Nanobody mutants against Helicobacter pylori beta-lactamase

Our target is beta-lactamase from Helicobacter pylori: MAEPTPEELVLLGIKSYEKQDFSKAKGYFEKACDLNNGGGCSNLGVLYQNGEGVEKNLIKAAYLYSRACELKGSDGCGALGVLYYNGDGVKQDSKKAVALFEKACKLGYKKACEMLKELR

Our starting nanobody, numbered sequentially like the target, is: QVQLVESGGGVVQPGRSLRLSCAASGFTFSSSSMGWYRQAPGKQRELVAYISGDGSKTRYADSVKGRFTISRDNSKNTMYLQMNSLKPEDTAVYYCARLVETFGPPIYWGQGTQVTVSS

Predicted structure:
């Protein structure tokens, strides 16, 4: 079988995740993240955040969301913002959380724009 | 001001049922994904159940699948957790949570309600 693109890997991972096949989802998201796909990194972060198919690890989730954000994954920036807002896996920092929501909003993540209005 | 207020916790014998409620205010409830989390003594909070804004998508932790049912009534800004066939390992503080992303991290938490399952 021809190798899937990073985008196809994310879609396969999401499909697996929706069926609660977390082992398969993890494999797909890991491959996508290793290929520098921001969506792969952010979705892998969700698995560690929730302990789905892996032991829960908020520090690793924050790292993966940070990678996603650096790869211009707007949902990764938004997720990392939430972790900073509450100090989950990182030292709590509301100013950094707001900055991350602003970045996510500028990258087109409408939910982050809505959160900025609520936080201000 | 976002407020999430849990109720319905208590002490029950194994095999019994409880129904938790979460009254929400200060945000557009019907468009917000919500979750129930729990924290047993000495453990991290863990996802118990999740429900999308319109109620069309639900998810359960494997440990509660088939026993717990999450639901919501958007007309009352209230989320529910029906907990059947309770086991001692379900003993925890249960928290209502609002999420930003469908499966992302919770941004707001309630104060929690204690559930104790013991003989």
């Amino acid at each position: 079988m021809a190798e899937p693109t990073p985008e196809e890997l994310v879609l396969l991972g999401i499909k697996s995740y929706e069926k609660q096949d977390f082992s398969k989802a993890k494999g797909y998201f890991e491959k996508a993240c290793d290929l520098n796909n921001g969506g792969g990194c952010s979705n892998l972060g969700v698995l560690y955040q929730n302990g789905e198919g892996v032991e829960k690890n908020l520090i690793k989730a924050a790292y993966l969301y940070s990678r996603a954000c650096e790869l211009k994954g707007s949902d990764g920036c938004g997720a990392l913002g939430v972790l900073y807002y509450n100090g989950d896996g990182v030292k709590q920092d509301s100013k950094k959380a707001v900055a991350l929501f602003e970045k996510a909003c500028k990258l087109g993540y409408k939910k982050a724009c809505e959160m900025l209005k609520e936080l201000r | 001001q976002v407020q999430l207020v849990e109720s319905g916790g208590g002490v029950v014998q194994p095999g019994r049922s409880l129904r938790l409620s979460c009254a929400a205010s200060g945000f557009t409830f019907s468009s917000s994904s919500m979750g129930w989390y729990r924290q047993a003594p000495g453990k991290q909070r863990e996802l118990v159940a999740y429900i999308s804004g319109d109620g069309s998508k639900t998810r359960y932790a494997d440990s509660v699948k088939g026993r717990f049912t999450i639901s919501r009534d958007n007309s009352k800004n209230t989320m529910y957790l029906q907990m059947n066939s309770l086991k001692p390992e379900d003993t925890a503080v249960y928290y209502c949570a609002r999420l930003v992303e469908t499966f992302g991290p919770p941004i707001y938490w309630g104060q929690g309600t204690q559930v104790t399952v013991s003989s």

The structures and binding effects are all computed estimates that only experiments could confirm.

Mutant 1. We begin with I107Q in CDR3, where isoleucine rests against target V82, Y85, F101 and M115, and its backbone hydrogen-bonds to target N86. The model says this greatly weakens the interface relative to the start, our first baseline. No reliable pose emerges, probably because a polar amide suits this oily patch poorly.

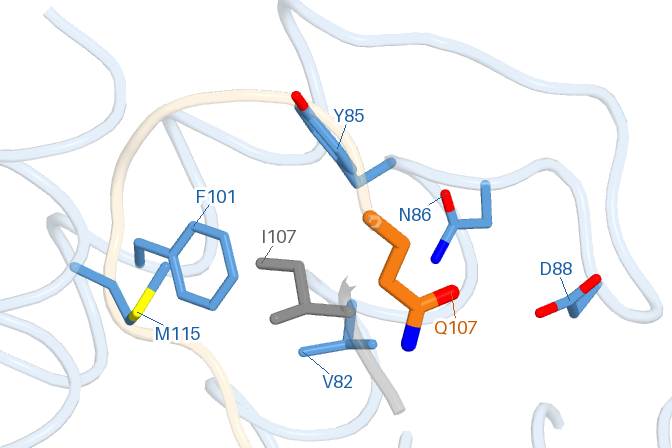
I107Q laid onto the baseline pose near target V82, Y85 and M115, with the old side chain gray, the new one orange and target residues blue. Throughout, dashed lines are the polar contacts of just the one model drawn; the description keeps to bonds found in a majority of the models.

Mutant 2. G53E replaces a CDR2 glycine that has no steady target contact. The predicted effect on binding is favorable. The glutamate forms a salt bridge with target K111, which likely outweighs a lost contact between binder I107 and target F101. G53E joins the baseline.

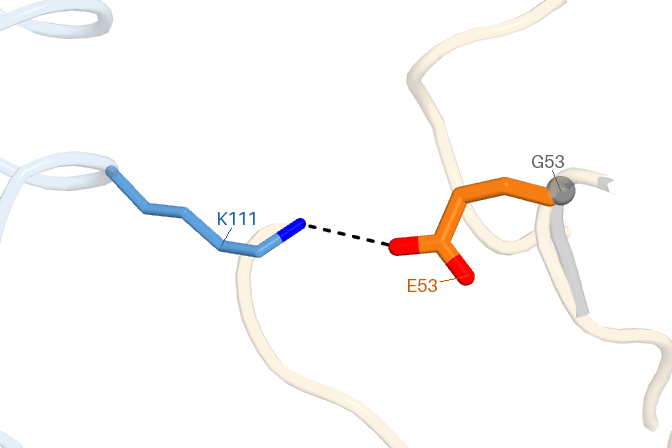
G53E beside target K111.

Mutant 3. R59S changes a CDR2 arginine that touches target Q20 and pairs with target E52, while P105S changes a CDR3 proline nestled among target Q49, A79, V82 and L83. The forecast is a severe impairment. The binder cannot be placed confidently; either small serine may give up too much packing.

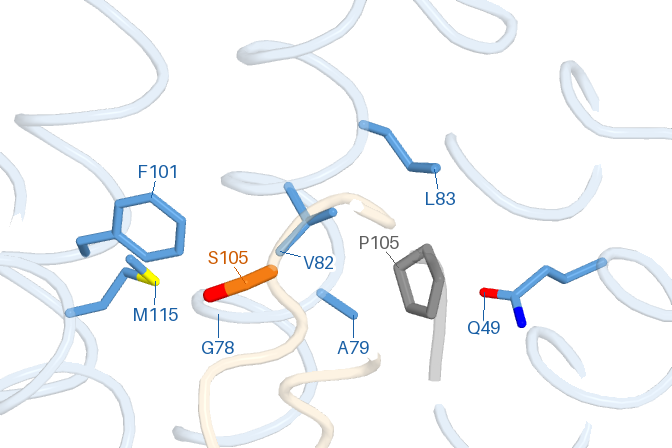
P105S laid onto the baseline pose near target Q49, A79, V82 and L83.

Mutant 4. Now take F27N with F103G. In CDR1, F27 only grazes target E118; in CDR3, F103 leans on target Y17 and makes backbone hydrogen bonds to target Q49 and N50. Our model suggests the pair badly hinders recognition. No convincing complex forms. Losing the ring at 103 seems the likelier cause, though neither mutation is tested alone.

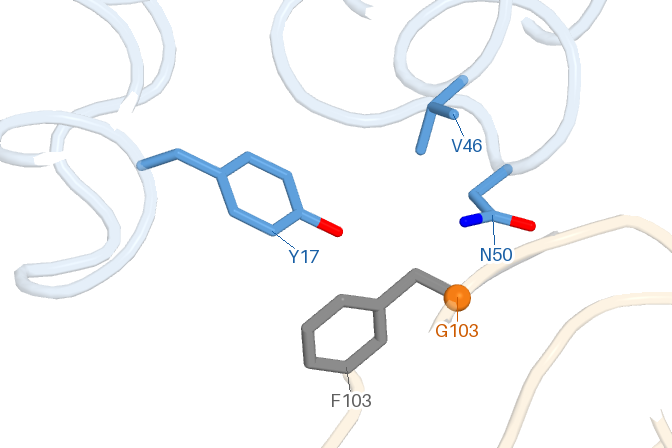
F103G laid onto the baseline pose near target Y17, V46 and N50.

Mutant 5. V100F and E101G alter CDR3 neighbors. The valine touches target V82; the glutamate packs against and hydrogen-bonds to target Y109, but lies near the like charge of target D75. The model says the pair strengthens the interface. The new ring reaches target G78, V82, F101, Y109, K111, A112 and M115, while the glycine makes little contact. Binder S31 gains a backbone hydrogen bond to target K111, and binder F103 and G104 lose theirs to target Q49. Fuller packing, reduced repulsion or both may be responsible. We carry both mutations forward.

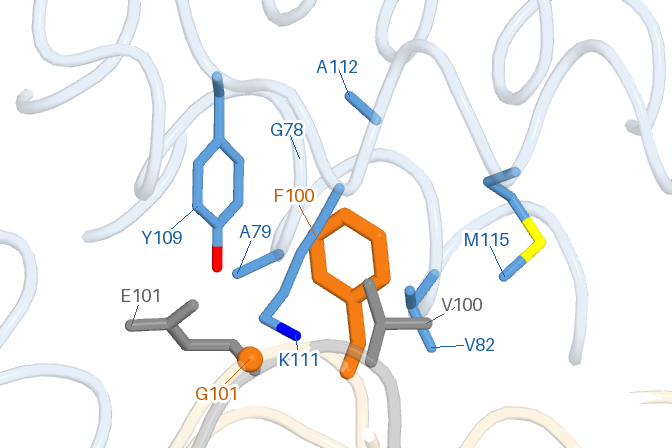
V100F and E101G among target V82, Y109, K111 and M115.

Mutant 6. L99G removes a CDR3 side chain with no lasting hold on the target. The computed effect is strongly unfavorable. Glycine makes no steady contact either, so contacts don't explain this; perhaps leucine supports the loop's shape.

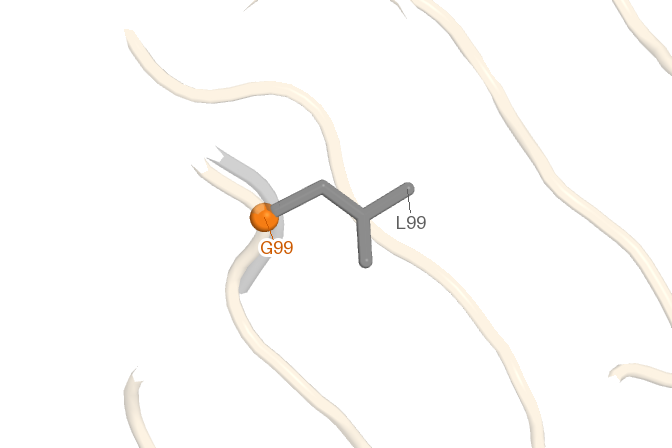
L99G, with no target residue close enough to draw.

Mutant 7. Y50T replaces a CDR2 tyrosine hydrogen-bonded to target Y17, and F100I replaces the ring lodged among target V82, A112, M115 and their neighbors. The prediction is a large impairment. Threonine loses the bond, and isoleucine reaches only target G78, V82 and Y109. An underfilled pocket is plausible, but the mutations aren't separated.

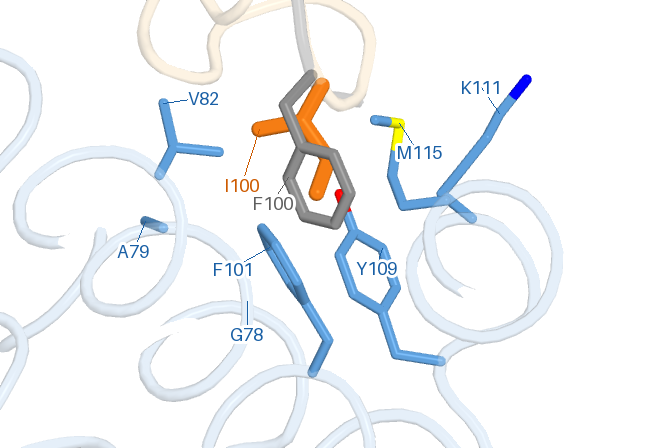
F100I near target G78, V82, Y109 and M115.

Mutant 8. R98A and I107W both fall in CDR3, where the arginine pairs with target E118 and the isoleucine covers target V82, Y85 and M115. Our model suggests they sharply hinder recognition. That salt bridge disappears, as does the one from binder E53 to target K111, and tryptophan misses target Y85. Lost charge pairing or excess bulk could each contribute.

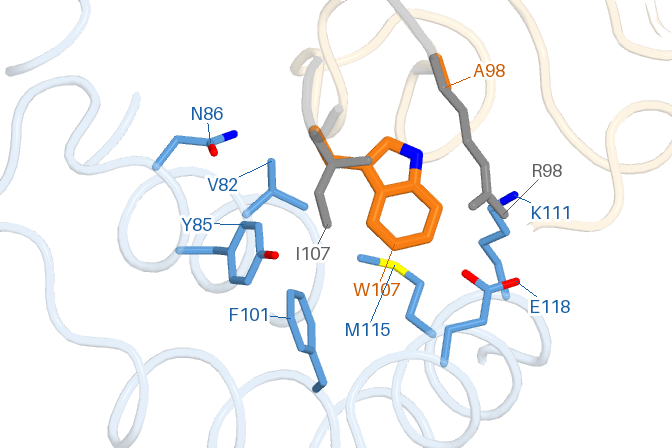
R98A and I107W near target V82, Y85, M115 and E118.

Mutant 9. T58I changes a CDR2 threonine without a steady target partner, and P105F changes the proline against target Q49, A79 and V82. The model says the interface becomes much weaker. It finds no trustworthy pose. Phenylalanine may crowd the site or cost the loop its rigidity, though T58I could also matter.

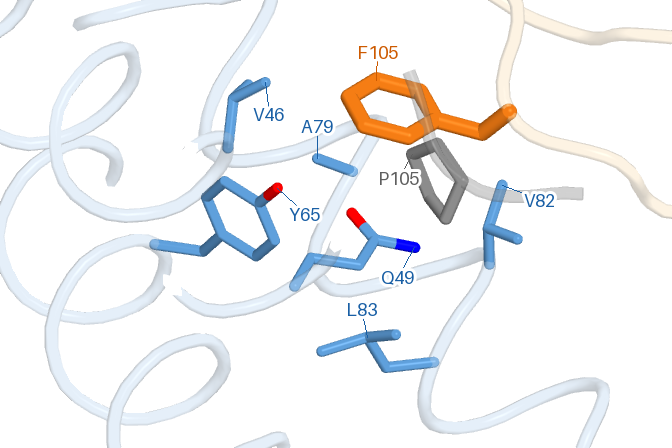
P105F with target Q49, A79, V82 and L83.

Mutant 10. Y50D and R59Q replace the CDR2 tyrosine bonded to target Y17 and the arginine lying against target Q20. Their predicted effect is very unfavorable. Aspartate holds no steady contact, and glutamine shifts to target Y17. Making this region more negative near target E52 may be the trouble.

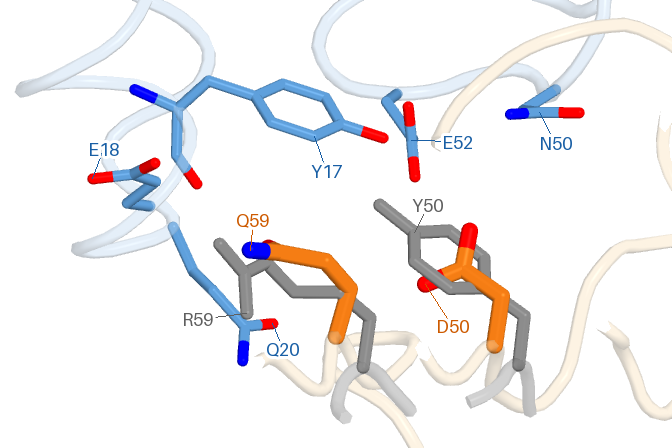
Y50D and R59Q near target Y17, Q20 and E52.

Mutant 11. G104H adds a side chain to a CDR3 glycine that just brushes target Q49. We get a major computed impairment. Histidine meets target Y65, D75 and A79, so added contact is no guarantee of improvement. The loop may need glycine's small size or backbone freedom.

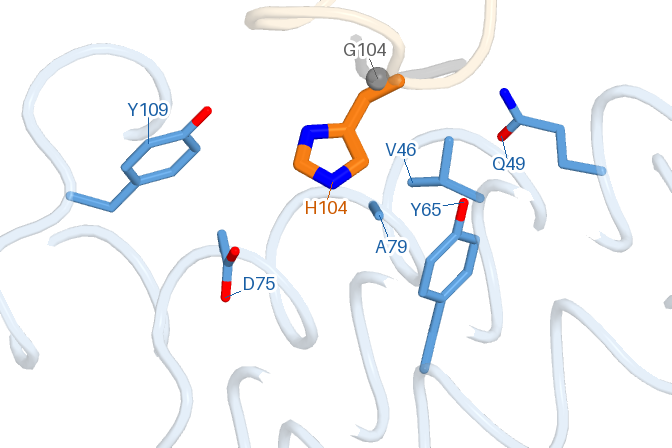
G104H near target Q49, Y65, D75 and A79.

Mutant 12. G101A adds a methyl group where CDR3 skims target Y109 and K111. Our model suggests it hinders recognition. The same faint contacts remain and offer no explanation; the backbone may simply prefer glycine.

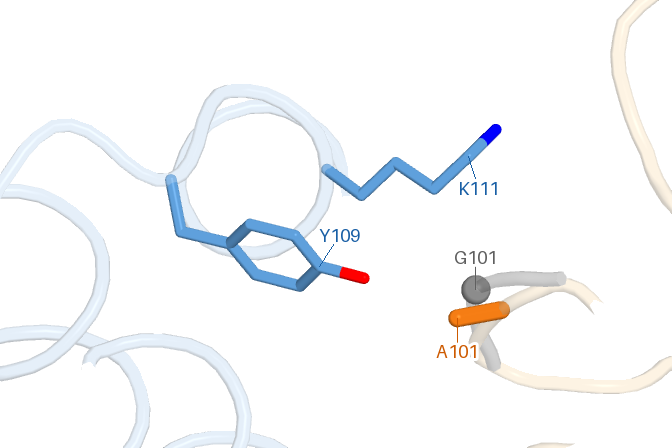
G101A beside target Y109 and K111.

Mutant 13. Y50N changes only the CDR2 tyrosine that hydrogen-bonds to target Y17. The model says the interface stays about as strong, and we keep the baseline. Asparagine has no steady target contact, so that bond looks dispensable, and its loss alone is unlikely to explain mutants 7 and 10.

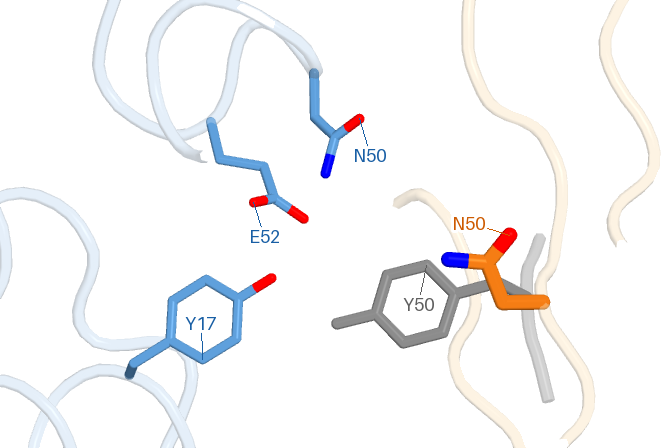
Binder Y50N near target Y17, N50 and E52.

Mutant 14. R59Y swaps the CDR2 arginine against target Q20 for an aromatic residue. The predicted effect is essentially null, and the baseline stands. Tyrosine also rests on target Q20, suggesting that a positive charge isn't required here.

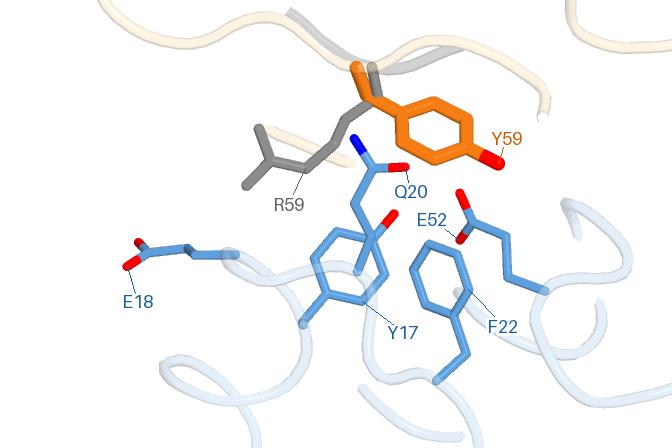
R59Y near target Y17, Q20 and F22.

Mutant 15. R59I replaces that same arginine, still against target Q20, with a branched hydrocarbon. The forecast is an improvement. Isoleucine contacts target Y17, Q20 and F22, while binder K57 gains contact with target E18 and binder F103 with target V46. A compact nonpolar group probably fits this partly aromatic patch better. R59I enters the baseline.

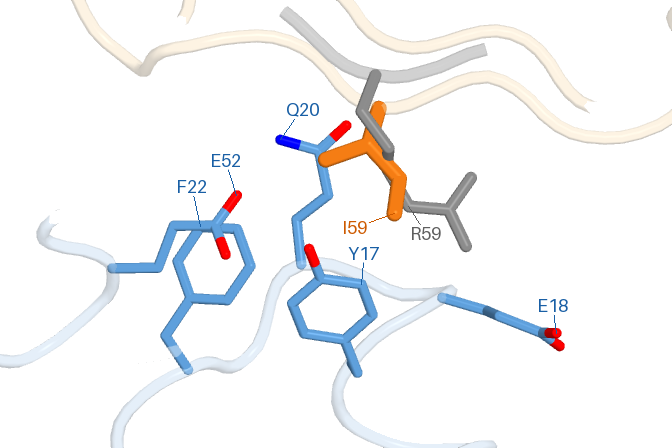
R59I near target Y17, E18, Q20 and F22.

Mutant 16. G101N returns to the CDR3 glycine lightly touching target Y109 and K111. Our model suggests it seriously hinders recognition. Asparagine only grazes those residues and target D75, while binder S31 and F100 both lose hold of target K111. As with alanine, a side chain here may disturb the loop.

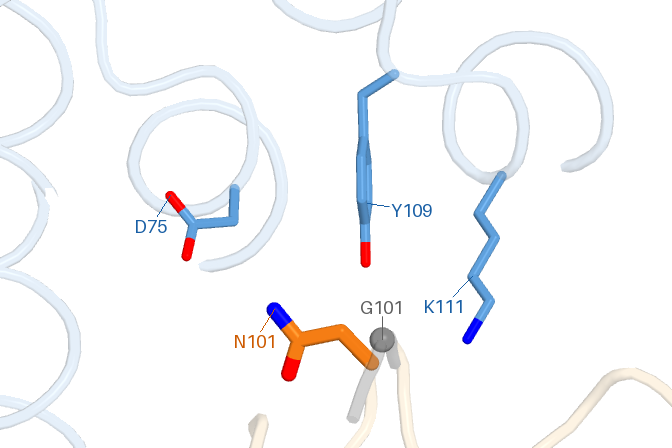
G101N beside target D75, Y109 and K111.

Mutant 17. In CDR3, F100Y adds a hydroxyl to the ring seated among target G78, V82, A112 and M115, and Y108H replaces a tyrosine resting on target Y85. The model says they strengthen the interface. Binder Y100 keeps much of the packing and hydrogen-bonds to target D75 and the backbone of target A112. Histidine only skims target Y85 and E118, and binder G104 regains its backbone bond to target Q49. The tyrosine's bonds are a plausible cause, though neither mutation is isolated. Both are kept.

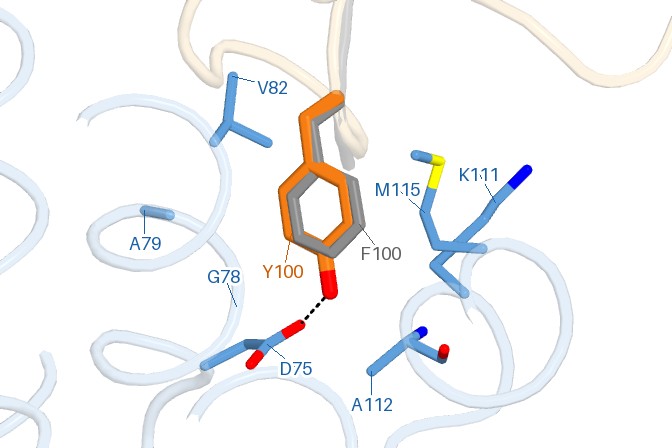
F100Y among target D75, V82, A112 and M115.

Mutant 17 is our best design. It carries G53E, R59I, V100Y, E101G and Y108H, has a confidently modelled interface, and is predicted to bind far better than the start.

Its sequence is: QVQLVESGGGVVQPGRSLRLSCAASGFTFSSSSMGWYRQAPGKQRELVAYISEDGSKTIYADSVKGRFTISRDNSKNTMYLQMNSLKPEDTAVYYCARLYGTFGPPIHWGQGTQVTVSS

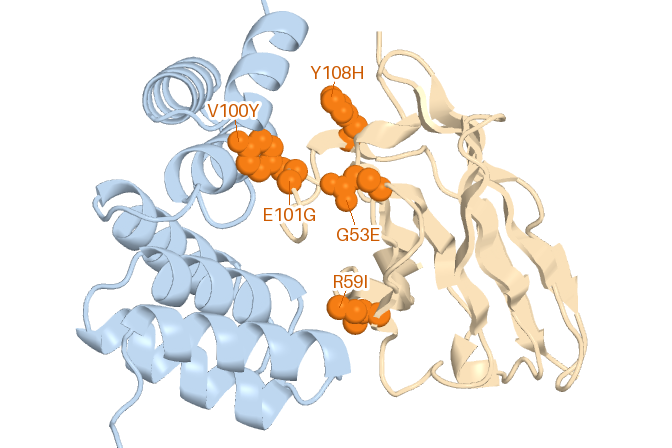
The final complex, with the target pale blue, the binder pale orange and side chains that differ from the start as orange spheres.

So what does this target want? The predictions favor an interface carried mainly by CDR3. They prefer an aromatic residue at binder position 100, against target V82 and M115, with tyrosine also bonding to target D75. They favor keeping binder F103 on target Y17 and V46, and binder P105 and I107 on the nonpolar surface around target V82, while the loop's backbone bonds to target Q49 and N86. Binder R98 supplies a positive charge opposite target E118.

In CDR2, the predictions favor isoleucine at 59, beside target Y17 and Q20. They also favor glutamate at 53, although its salt bridge is not among the final contacts. Binder position 50 tolerates asparagine.

They argue against side chains at binder 101 and 104, glycine at 99 and glutamine at 107. Less certainly, because those mutations come in pairs, they discourage shrinking binder 100 or 103, replacing 98 or 105, enlarging 107, or placing an acid at 50.